The target is a DUF2283 domain-containing protein from Bacteria; the sequence may represent one domain of it. The binder is a nanobody (VHH) of 116 residues. Every structure and outcome described here was computed by a model, and none was measured.

Target sequence: MKVFYDNEVDAAYIKFSNKKPSQVLELSDGFNVDVNEKKEIIGLEILDASKRIPLDSLFNWAIDKKQFITKRKSA

Starting binder sequence: QVQLQESGGGLVQPGGSLRLSCAASGDLSDMLFMGWYRQSPGKQRELVATITHTGNAKHVYSVKGRFTISRENAKNAWYLQMNSLKPEDTGVYYCHATRFDSGESWGQGTQVTVSS

Co-folded model of the target and the binder:
């Protein structure tokens, strides 16, 4: 996964796959998804990104595993 | 490496129209953001319009309704149609691209002068 952000454009792109996209789907205003012919997600485009998400979220990713708790609670 | 070359600048009267073209030496499928910037005398370079990988266009407020960015993937080019030109639109216009490999490219610039 690779994340792009340009502060002049104020747009972000999250690339999930190197496969070639064939179609763009608009989810809502400012959120567009690249998909291939099998409707697999290739990438996500966020327009006006600073107004829609905390930009720190583009640089800091963590997987919350609490829904799949396989470890004892520490302490 | 991608090279960009602008064309279509010139001298025009207020209310006139110009169409700028940016020819890229590379495939537009490798580009994430494609855009136009301008620099007026005594000012910093500023964004004018962008078109993204997915085809979404954004224009700054001062040019909305007057300027239109577009792209033509088959020709490896994008354009800026400038209508209802005003003297404050005078400046050097640069095309710009950000690539998926994190590189960026700038054109050499083309002069647009709006004067009576």
């Amino acid at each position: 996964m690779k994340v792009f952000y340009d502060n002049e454009v104020d747009a972000a792109y999250i690339k999930f796959s190197n496969k070639k996209p064939s179609q763009v789907l608009e989810l809502s205003d400012g959120f567009n998804v690249d998909v291939n012919e099998k409707k697999e997600i290739i990438g996500l485009e966020i327009l006006d990104a600073s107004k829609r998400i905390p930009l720190d979220s583009l640089f800091n990713w963590a997987i919350d595993k609490k829904q799949f708790i396989t470890k004892r609670k520490s302490a | 490496q991608v090279q960009l070359q602008e064309s279509g600048g010139g001298l025009v009267q207020p209310g006139g129209s110009l169409r700028l073209s940016c020819a890229a030496s590379g495939d537009l499928s490798d580009m994430l953001f494609m855009g136009w910037y301008r620099q007026s005398p005594g000012k910093q370079r500023e964004l004018v319009a962008t078109i993204t990988h997915t085809g979404n266009a954004k224009h700054v407020y001062s040019v909305k309704g007057r300027f239109t960015i577009s792209r033509e993937n088959a020709k490896n080019a994008w354009y800026l149609q400038m209508n209802s030109l005003k003297p404050e639109d005078t400046g050097v216009y640069y095309c710009h691209a950000t690539r998926f490999d994190s590189g960026e490219s700038w054109g050499q610039g083309t002069q647009v002068t709006v004067s009576s």

Residues are numbered sequentially along each chain shown, not by an antibody numbering scheme. The target site considered here lies mostly on strands, which supply F4, Y5, D6, D10, A11, Y13, V24, N32, V33, D34, E45 and L47; loops add E8, V9 and D48. It therefore mixes greasy and aromatic side chains with several acidic ones. The starting binder had no reliably modelled placement on the target, so its own contacts could not be described. Each variant below was compared with the parent sequence, meaning the best design up to that point.

## Variant 1: positions 53 and 56

The changes were H to R at position 53 and N to S at position 56, both in CDR2. Neither original residue had a dependable modelled contact. The pair was evaluated for its effect on binding to the target, and the predicted call was neutral; the parent sequence was kept. In the model, R53 formed a salt bridge with target D34 and lay against Y13, while S56 hydrogen-bonded to N32 and touched L47. These contacts look suitable, so they do not explain the lack of a predicted gain.

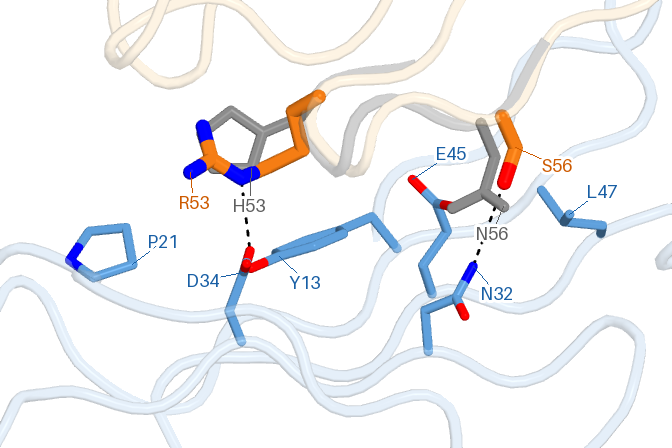
Close-up of the variant with H to R at position 53 and N to S at position 56, with the old side chains gray, the new ones orange and target residues, including Y13, N32, D34 and L47, blue. Throughout, dashed lines are the polar contacts of just the one model drawn; the text goes by what most predictions agree on, which may be fewer bonds.

## Variant 2: position 54

The single change was T to L at position 54, in CDR2. The contacts of T54 were undefined in the parent sequence. In our computational screen, this change was predicted to leave binding unchanged, and it was not carried forward. L54 had no trustworthy placement either, so the model offered no structural reason.

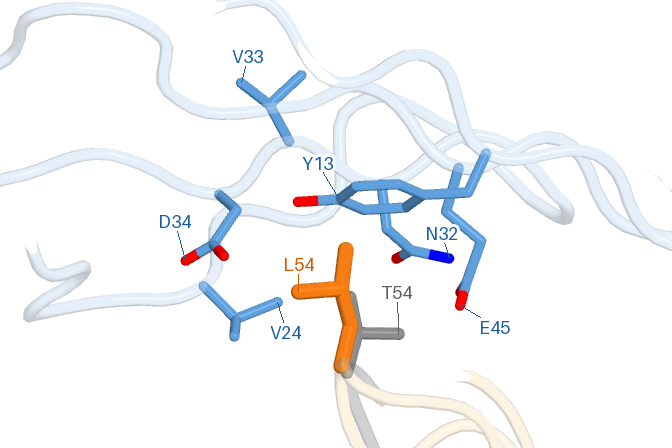
Close-up of T to L at position 54, with target residues Y13, V24, N32, V33, D34 and E45 drawn.

## Variant 3: positions 56 and 100

This variant combined N to S at position 56, in CDR2, with F to N at position 100, in CDR3. The parent model assigned neither residue a reliable partner. When the two changes were put into the binder, predicted affinity for the target held, and the parent sequence stayed in place. Contacts remained unresolved at both positions, leaving the result unexplained.

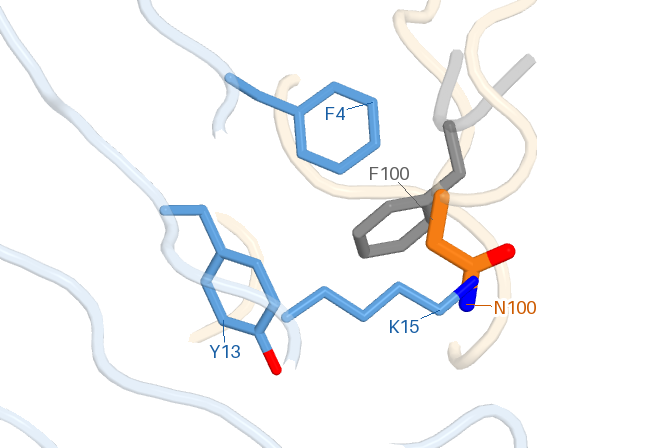
Close-up of F to N at position 100, with target residues F4, Y13 and K15 drawn.

## Variant 4: positions 99 and 102

Two CDR3 changes were combined: R to P at position 99 and S to D at position 102. What R99 and S102 did at the interface was unknown. By prediction, the variant associated with the target less readily than the parent sequence, which was retained. The new residues also lacked dependable contacts. One possibility is that losing a positive charge and adding a negative one suited this acidic site poorly.

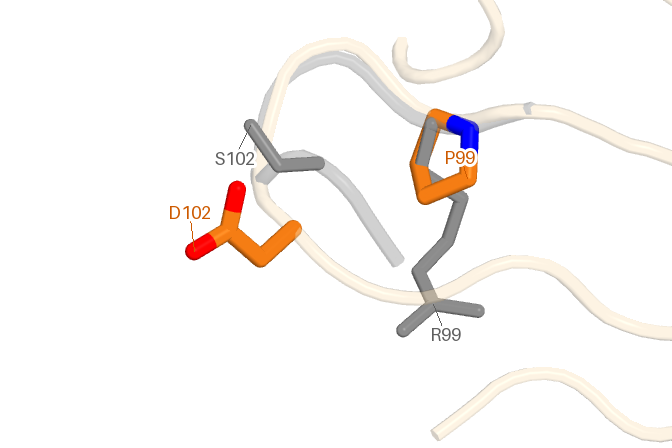
Close-up of R to P at position 99 and S to D at position 102, with the old binder laid onto the new pose and no target residue close enough to be drawn.

## Variant 5: positions 100 and 101

Here F to P at position 100 was paired with D to N at position 101, again in CDR3. Neither F100 nor D101 had an established role in the parent model. The pair was evaluated for its effect on binding to the target, and the predicted call was unfavorable; neither change was kept. No reliable contacts emerged. Loss of the aromatic ring at position 100 may have contributed, but the two effects were not separated.

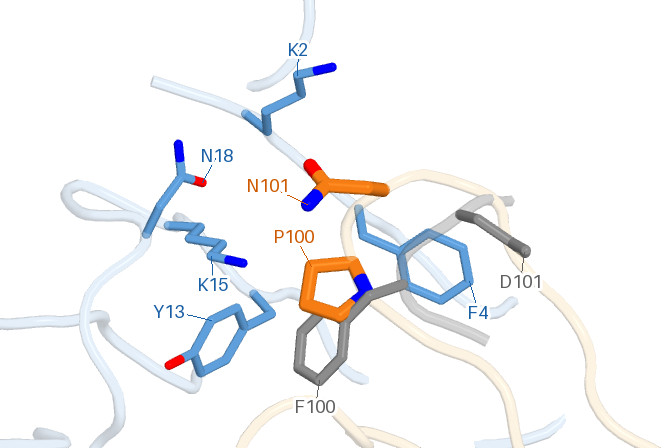
Close-up of F to P at position 100 and D to N at position 101, with target residues K2, F4, Y13, K15 and N18 drawn.

## Variant 6: positions 58 and 101

The changes were K to S at position 58, in CDR2, and D to I at position 101, in CDR3. Both original residues still lacked a dependable pose. In our computational screen, the pair was predicted to weaken binding, so the parent sequence was unchanged. S58 and I101 had no clear contacts. Removing the positive charge of K58 may have mattered near an acidic surface, though the effect of I101 cannot be excluded.

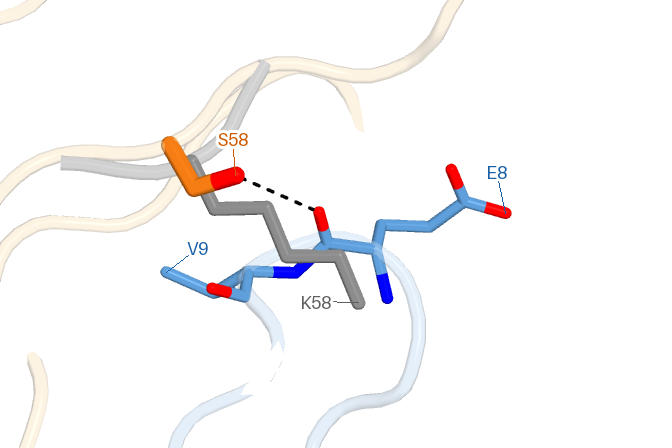
Close-up of K to S at position 58, with the old binder laid onto the new pose and target residues E8 and V9 drawn.

## Variant 7: positions 54 and 56

Two CDR2 changes, T to L at position 54 and N to S at position 56, were made together. The parent model had not resolved what either original residue touched. When both were put into the binder, predicted affinity for the target rose, and both were carried forward. L54 now lay against target Y13, V24, N32, V33, D34 and E45; S56 hydrogen-bonded to N32 and E45 and touched L47. The likely benefit was a greasy side chain beside a small polar one. T54L alone had been neutral, so the gain belongs to the pair.

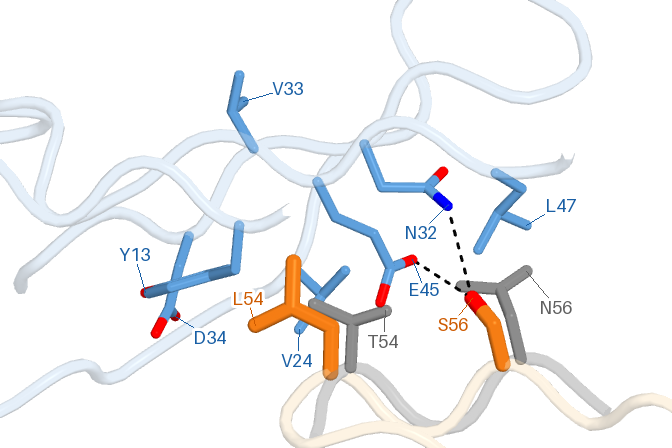
Close-up of T to L at position 54 and N to S at position 56, with target residues Y13, V24, N32, V33, D34, E45 and L47 drawn.

## Variant 8: position 50

The single change was T to P at position 50, in CDR2, where T50 touched target V9. By prediction, this variant associated more readily than the parent sequence, and P50 was carried forward. P50 kept the contact with V9, and binder Y37 gained a hydrogen bond to E8. A plausible reason is that the less polar proline suited the greasy valine better.

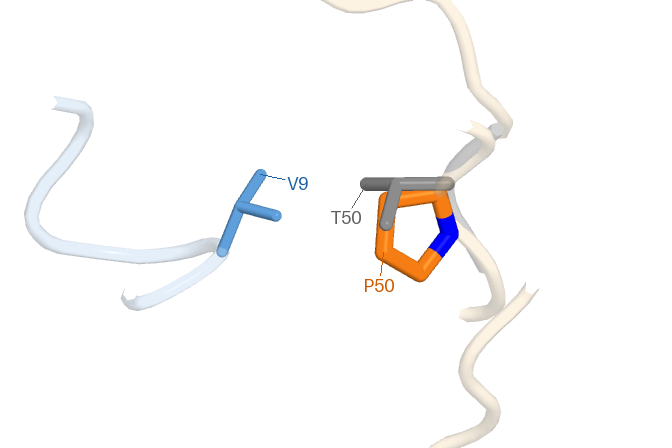
Close-up of T to P at position 50, with target residue V9 drawn.

## Variant 9: position 54

This variant changed L to A at position 54. In the parent sequence, L54 was in contact with Y13, V24, N32, V33, D34 and E45. The change was evaluated for its effect on binding to the target, and the predicted call was strongly unfavorable; L54 stayed. A54 still touched V24, N32 and E45, its backbone hydrogen-bonded to E45, and H53 gained a hydrogen bond to D34. Those polar gains apparently did not compensate for the smaller greasy surface.

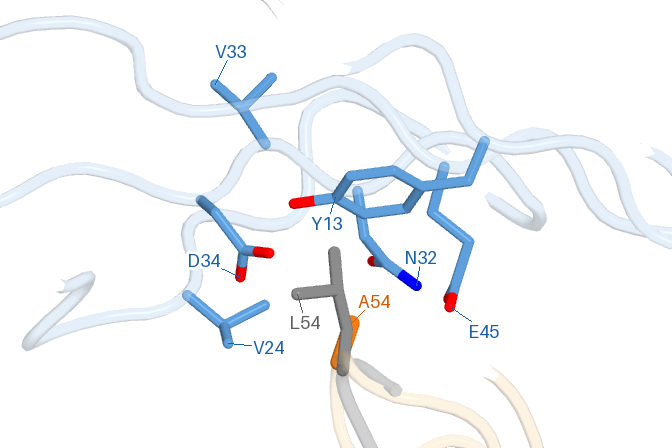
Close-up of L to A at position 54, with target residues Y13, V24, N32, V33, D34 and E45 drawn.

## Variant 10: positions 53 and 100

The changes were H to F at position 53 and F to L at position 100. H53 had rested on target Y13, and F100 on F4, Y13 and K15. In our computational screen, the pair was predicted to weaken binding greatly, and neither change was retained. F53 reached F4, Y5, D6, A11, A12 and Y13, but L100 lost Y13, L32 lost F4 and Y13, and F33 lost D6. The bulkier F53 may have crowded out neighboring contacts, although the loss of the ring at position 100 could also have contributed.

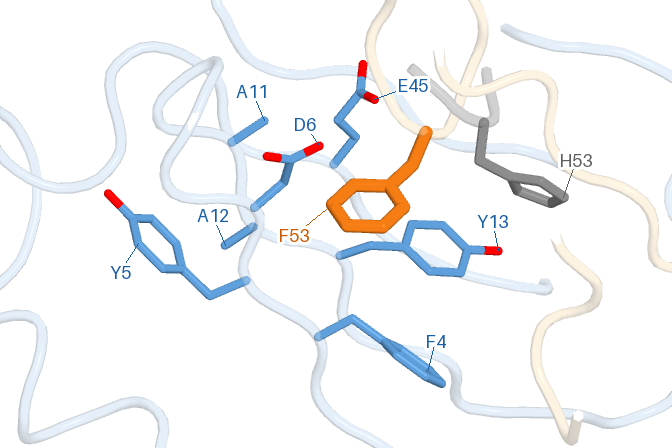
Close-up of H to F at position 53, with target residues including F4, Y5, D6, A11, Y13 and E45 drawn.

## Variant 11: positions 33 and 98

F to R at position 33, in CDR1, was combined with T to L at position 98, in CDR3. F33 had contacted D6, V9 and A11, whereas T98 made only marginal contact with D6. When both changes were put into the binder, predicted affinity for the target rose, and both were carried forward. R33 formed salt bridges with D6 and E8; L98 remained at the margin, and L32 lost Y13. Opposite charges probably helped at position 33, but the contribution of L98 was not isolated.

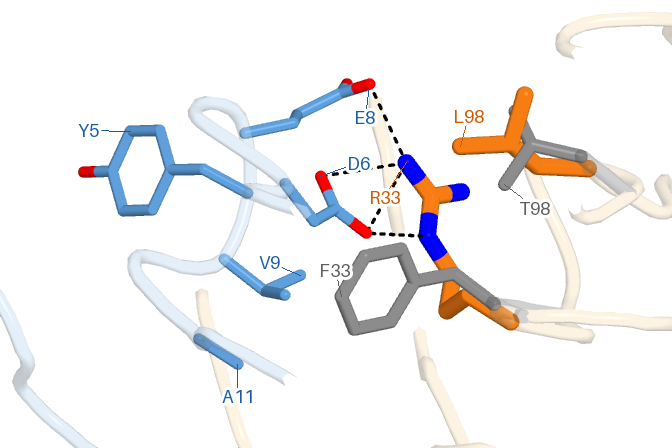
Close-up of F to R at position 33 and T to L at position 98, with target residues Y5, D6, E8, V9 and A11 drawn.

## Variant 12: positions 54 and 100

This variant carried L to S at position 54 and F to I at position 100. L54 had its broad contact with Y13, V24, N32, V33, D34 and E45, and F100 touched F4 and Y13. By prediction, the variant associated far less readily than the parent sequence, which was kept. Neither new residue could be placed reliably. Replacing L54 with a small polar side chain probably removed useful greasy contact; the share due to I100 is unknown.

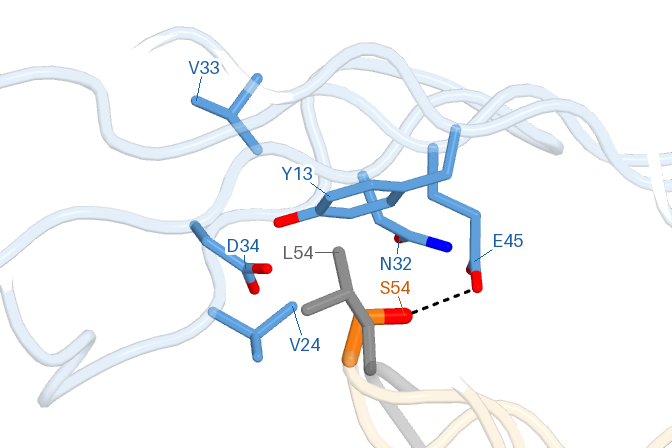
Close-up of L to S at position 54, with target residues Y13, V24, N32, V33, D34 and E45 drawn.

## Variant 13: positions 56 and 100

The changes were S to P at position 56 and F to S at position 100. S56 had hydrogen-bonded to N32 and E45 and touched L47, while F100 lay against F4 and Y13. The pair was evaluated for its effect on binding to the target, and the predicted call was strongly unfavorable; the parent sequence remained. The model no longer gave either position a credible contact. Proline cannot replace the side-chain hydroxyl of serine, and serine has no aromatic ring, so either change could have been costly.

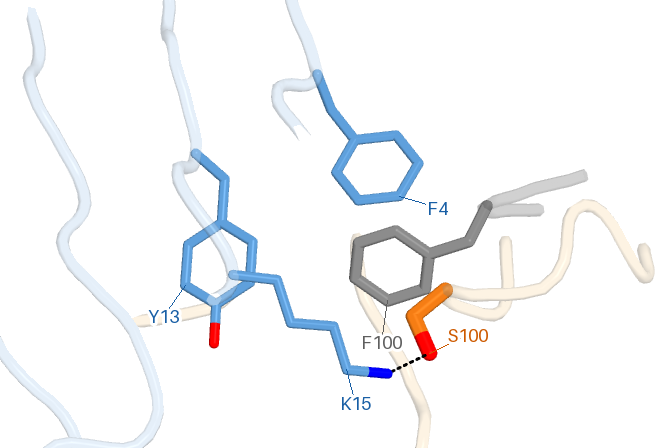
Close-up of F to S at position 100, with target residues F4, Y13 and K15 drawn.

## Variant 14: positions 33 and 54

R to T at position 33 was paired with L to A at position 54. R33 had bridged to D6 and E8, and L54 had covered Y13, V24, N32, V33, D34 and E45. In our computational screen, the pair was predicted to weaken binding, and neither change was carried forward. T33 hydrogen-bonded to D6 and touched V9, but A54 kept only V24, N32 and E45, and S56 lost its hydrogen bond to E45. The smaller residue at position 54 is a likely contributor, since the same change alone had been predicted to be harmful in an earlier parent.

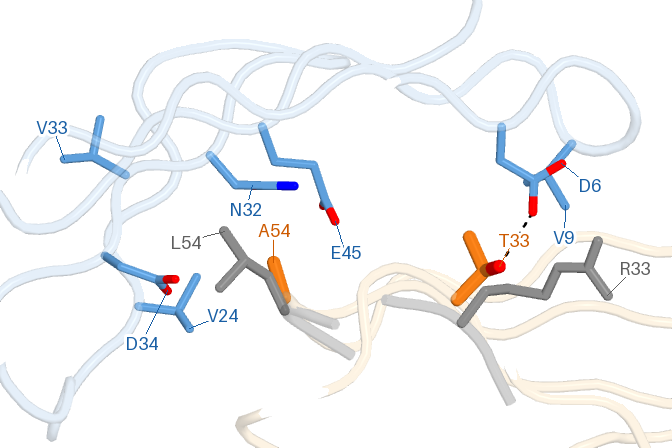
Close-up of L to A at position 54 and R to T at position 33, with target residues including D6, V9, V24, N32, V33, D34 and E45 drawn.

## Variant 15: positions 32 and 52

The changes were L to S at position 32, in CDR1, and T to F at position 52, in CDR2. L32 had touched F4, and T52 had hydrogen-bonded to E45. When both were put into the binder, predicted affinity for the target fell sharply, and the parent sequence was kept. S32 had no lasting target contact. F52 met V9, A11 and L47 instead of E45, while K58 lost its hydrogen bond to the backbone of V9. Lost greasy contact at position 32 and lost polarity at position 52 are both plausible causes.

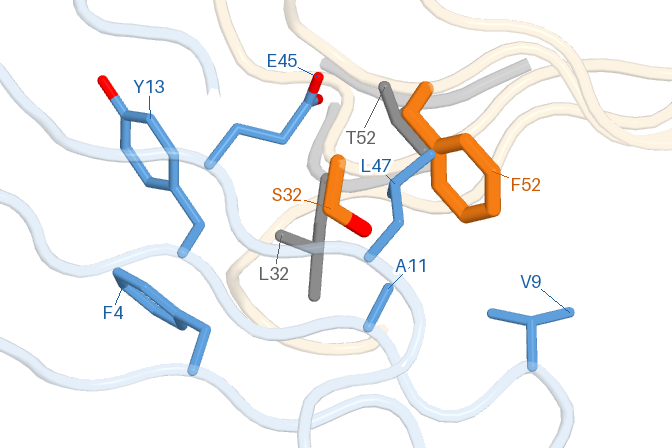
Close-up of T to F at position 52 and L to S at position 32, with target residues F4, V9, A11, Y13, E45 and L47 drawn.

## Variant 16: positions 33 and 54

Here R to P at position 33 accompanied L to V at position 54. R33 had formed salt bridges with D6 and E8, and L54 had its wide contact from Y13 to E45. By prediction, the variant associated far less readily than the parent sequence, so neither change was adopted. Both new residues lacked a dependable placement. Proline removed the charge that had paired with D6 and E8, while valine is smaller than leucine; the two effects cannot be divided.

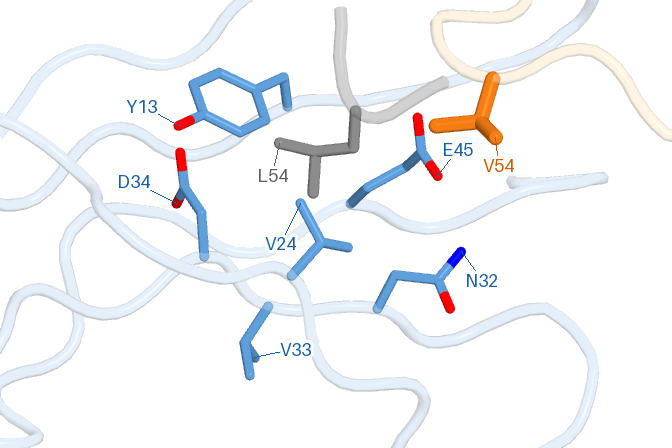
Close-up of L to V at position 54, with the variant laid onto the earlier design's pose and target residues Y13, V24, N32, V33, D34 and E45 drawn.

## Variant 17: positions 33 and 57

The changes were R to T at position 33 and A to T at position 57, in CDR2. R33 had bridged to D6 and E8, while A57 had no lasting target contact. The pair was evaluated for its effect on binding to the target, and the predicted call was favorable; both changes were carried forward. T33 hydrogen-bonded to D6 and touched V9, L32 gained Y5, and L98 settled against D6. Y37 lost its contacts with E8, and T57 still touched nothing consistently. Threonine may have suited position 33 by offering both a hydroxyl and a methyl group, but T57 was not tested separately.

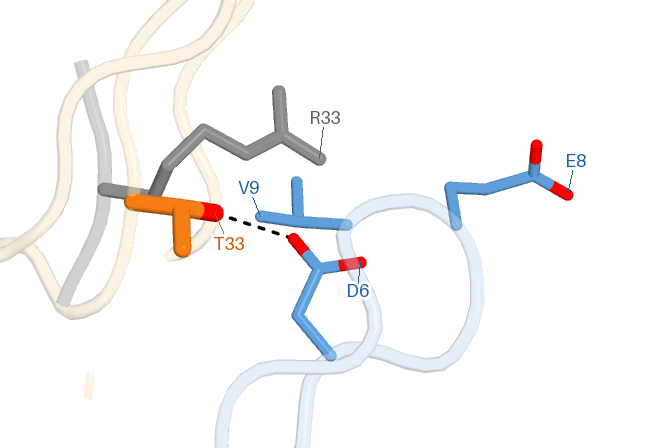
Close-up of R to T at position 33, with target residues D6, E8 and V9 drawn.

## Variant 18: positions 52 and 100

This variant combined T to D at position 52 with F to W at position 100. T52 had hydrogen-bonded to E45, and F100 had lain against F4 and Y13. In our computational screen, the pair was predicted to weaken binding greatly, and the parent sequence was retained. Neither D52 nor W100 had a reliable pose. Negative D52 would probably be repelled by E45, and the larger W100 may also have fitted poorly.

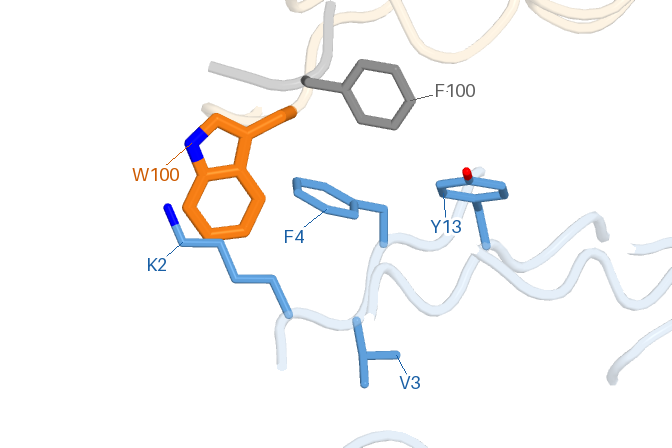
Close-up of F to W at position 100, with the variant laid onto the earlier design's pose and target residues K2, V3, F4 and Y13 drawn.

## Resulting design

The best design was the parent sequence left after the last comparison. It differed from the start by T33, P50, L54, S56, T57 and L98, and was predicted to bind far better.

Final binder sequence: QVQLQESGGGLVQPGGSLRLSCAASGDLSDMLTMGWYRQSPGKQRELVAPITHLGSTKHVYSVKGRFTISRENAKNAWYLQMNSLKPEDTGVYYCHALRFDSGESWGQGTQVTVSS

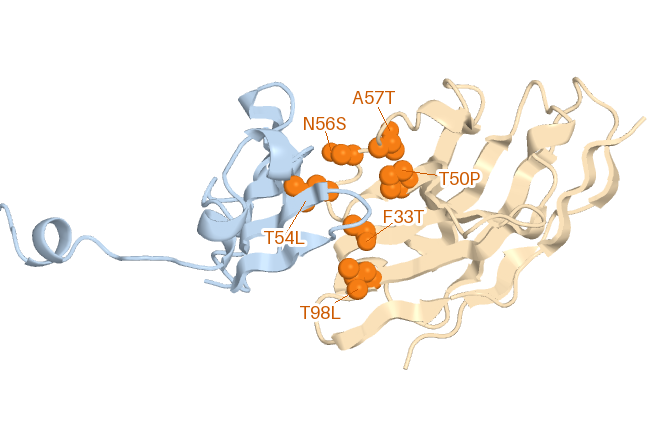
The whole final complex, with the target pale blue, the binder pale orange and the side chains that differ from the start shown as orange spheres.

## What this target favors in a binder

The predictions favor a CDR2-centered interface. Position 54 needs a full-sized greasy side chain: leucine covered Y13, V24 and V33 along with the nearby polar residues. Alanine alone was predicted to be much worse, and serine and valine appeared only in pairs that fared badly. Leucine's gain emerged alongside S56, whose hydrogen bonds to N32 and E45 favor a small polar residue there. Proline at position 50 suited V9 and has the clearest individual support.

Position 52 appears to want a small, uncharged polar residue facing E45; phenylalanine and aspartate both belonged to strongly unfavorable pairs. At position 33, arginine and then threonine accompanied successive predicted gains, suggesting that D6 can be met by charge or by a hydrogen bond. Proline there coincided with a large loss.

Around this core, L32 met F4 and Y5, H53 met Y13, and K58 hydrogen-bonded to the backbone of V9. F100 covered F4 and Y13, and none of its replacements accompanied a predicted gain, though it was never changed alone. L98 lay against D6, but its value was not isolated, and T57 had no contact to explain any benefit.

The predictions therefore favor keeping greasy contact at positions 32, 54 and 100 and modest polar groups at positions 33, 52 and 56. They advise against shrinking L54, placing an acid opposite E45, or judging a change by its number of contacts: F53 gained many, yet its variant was predicted to bind far less well.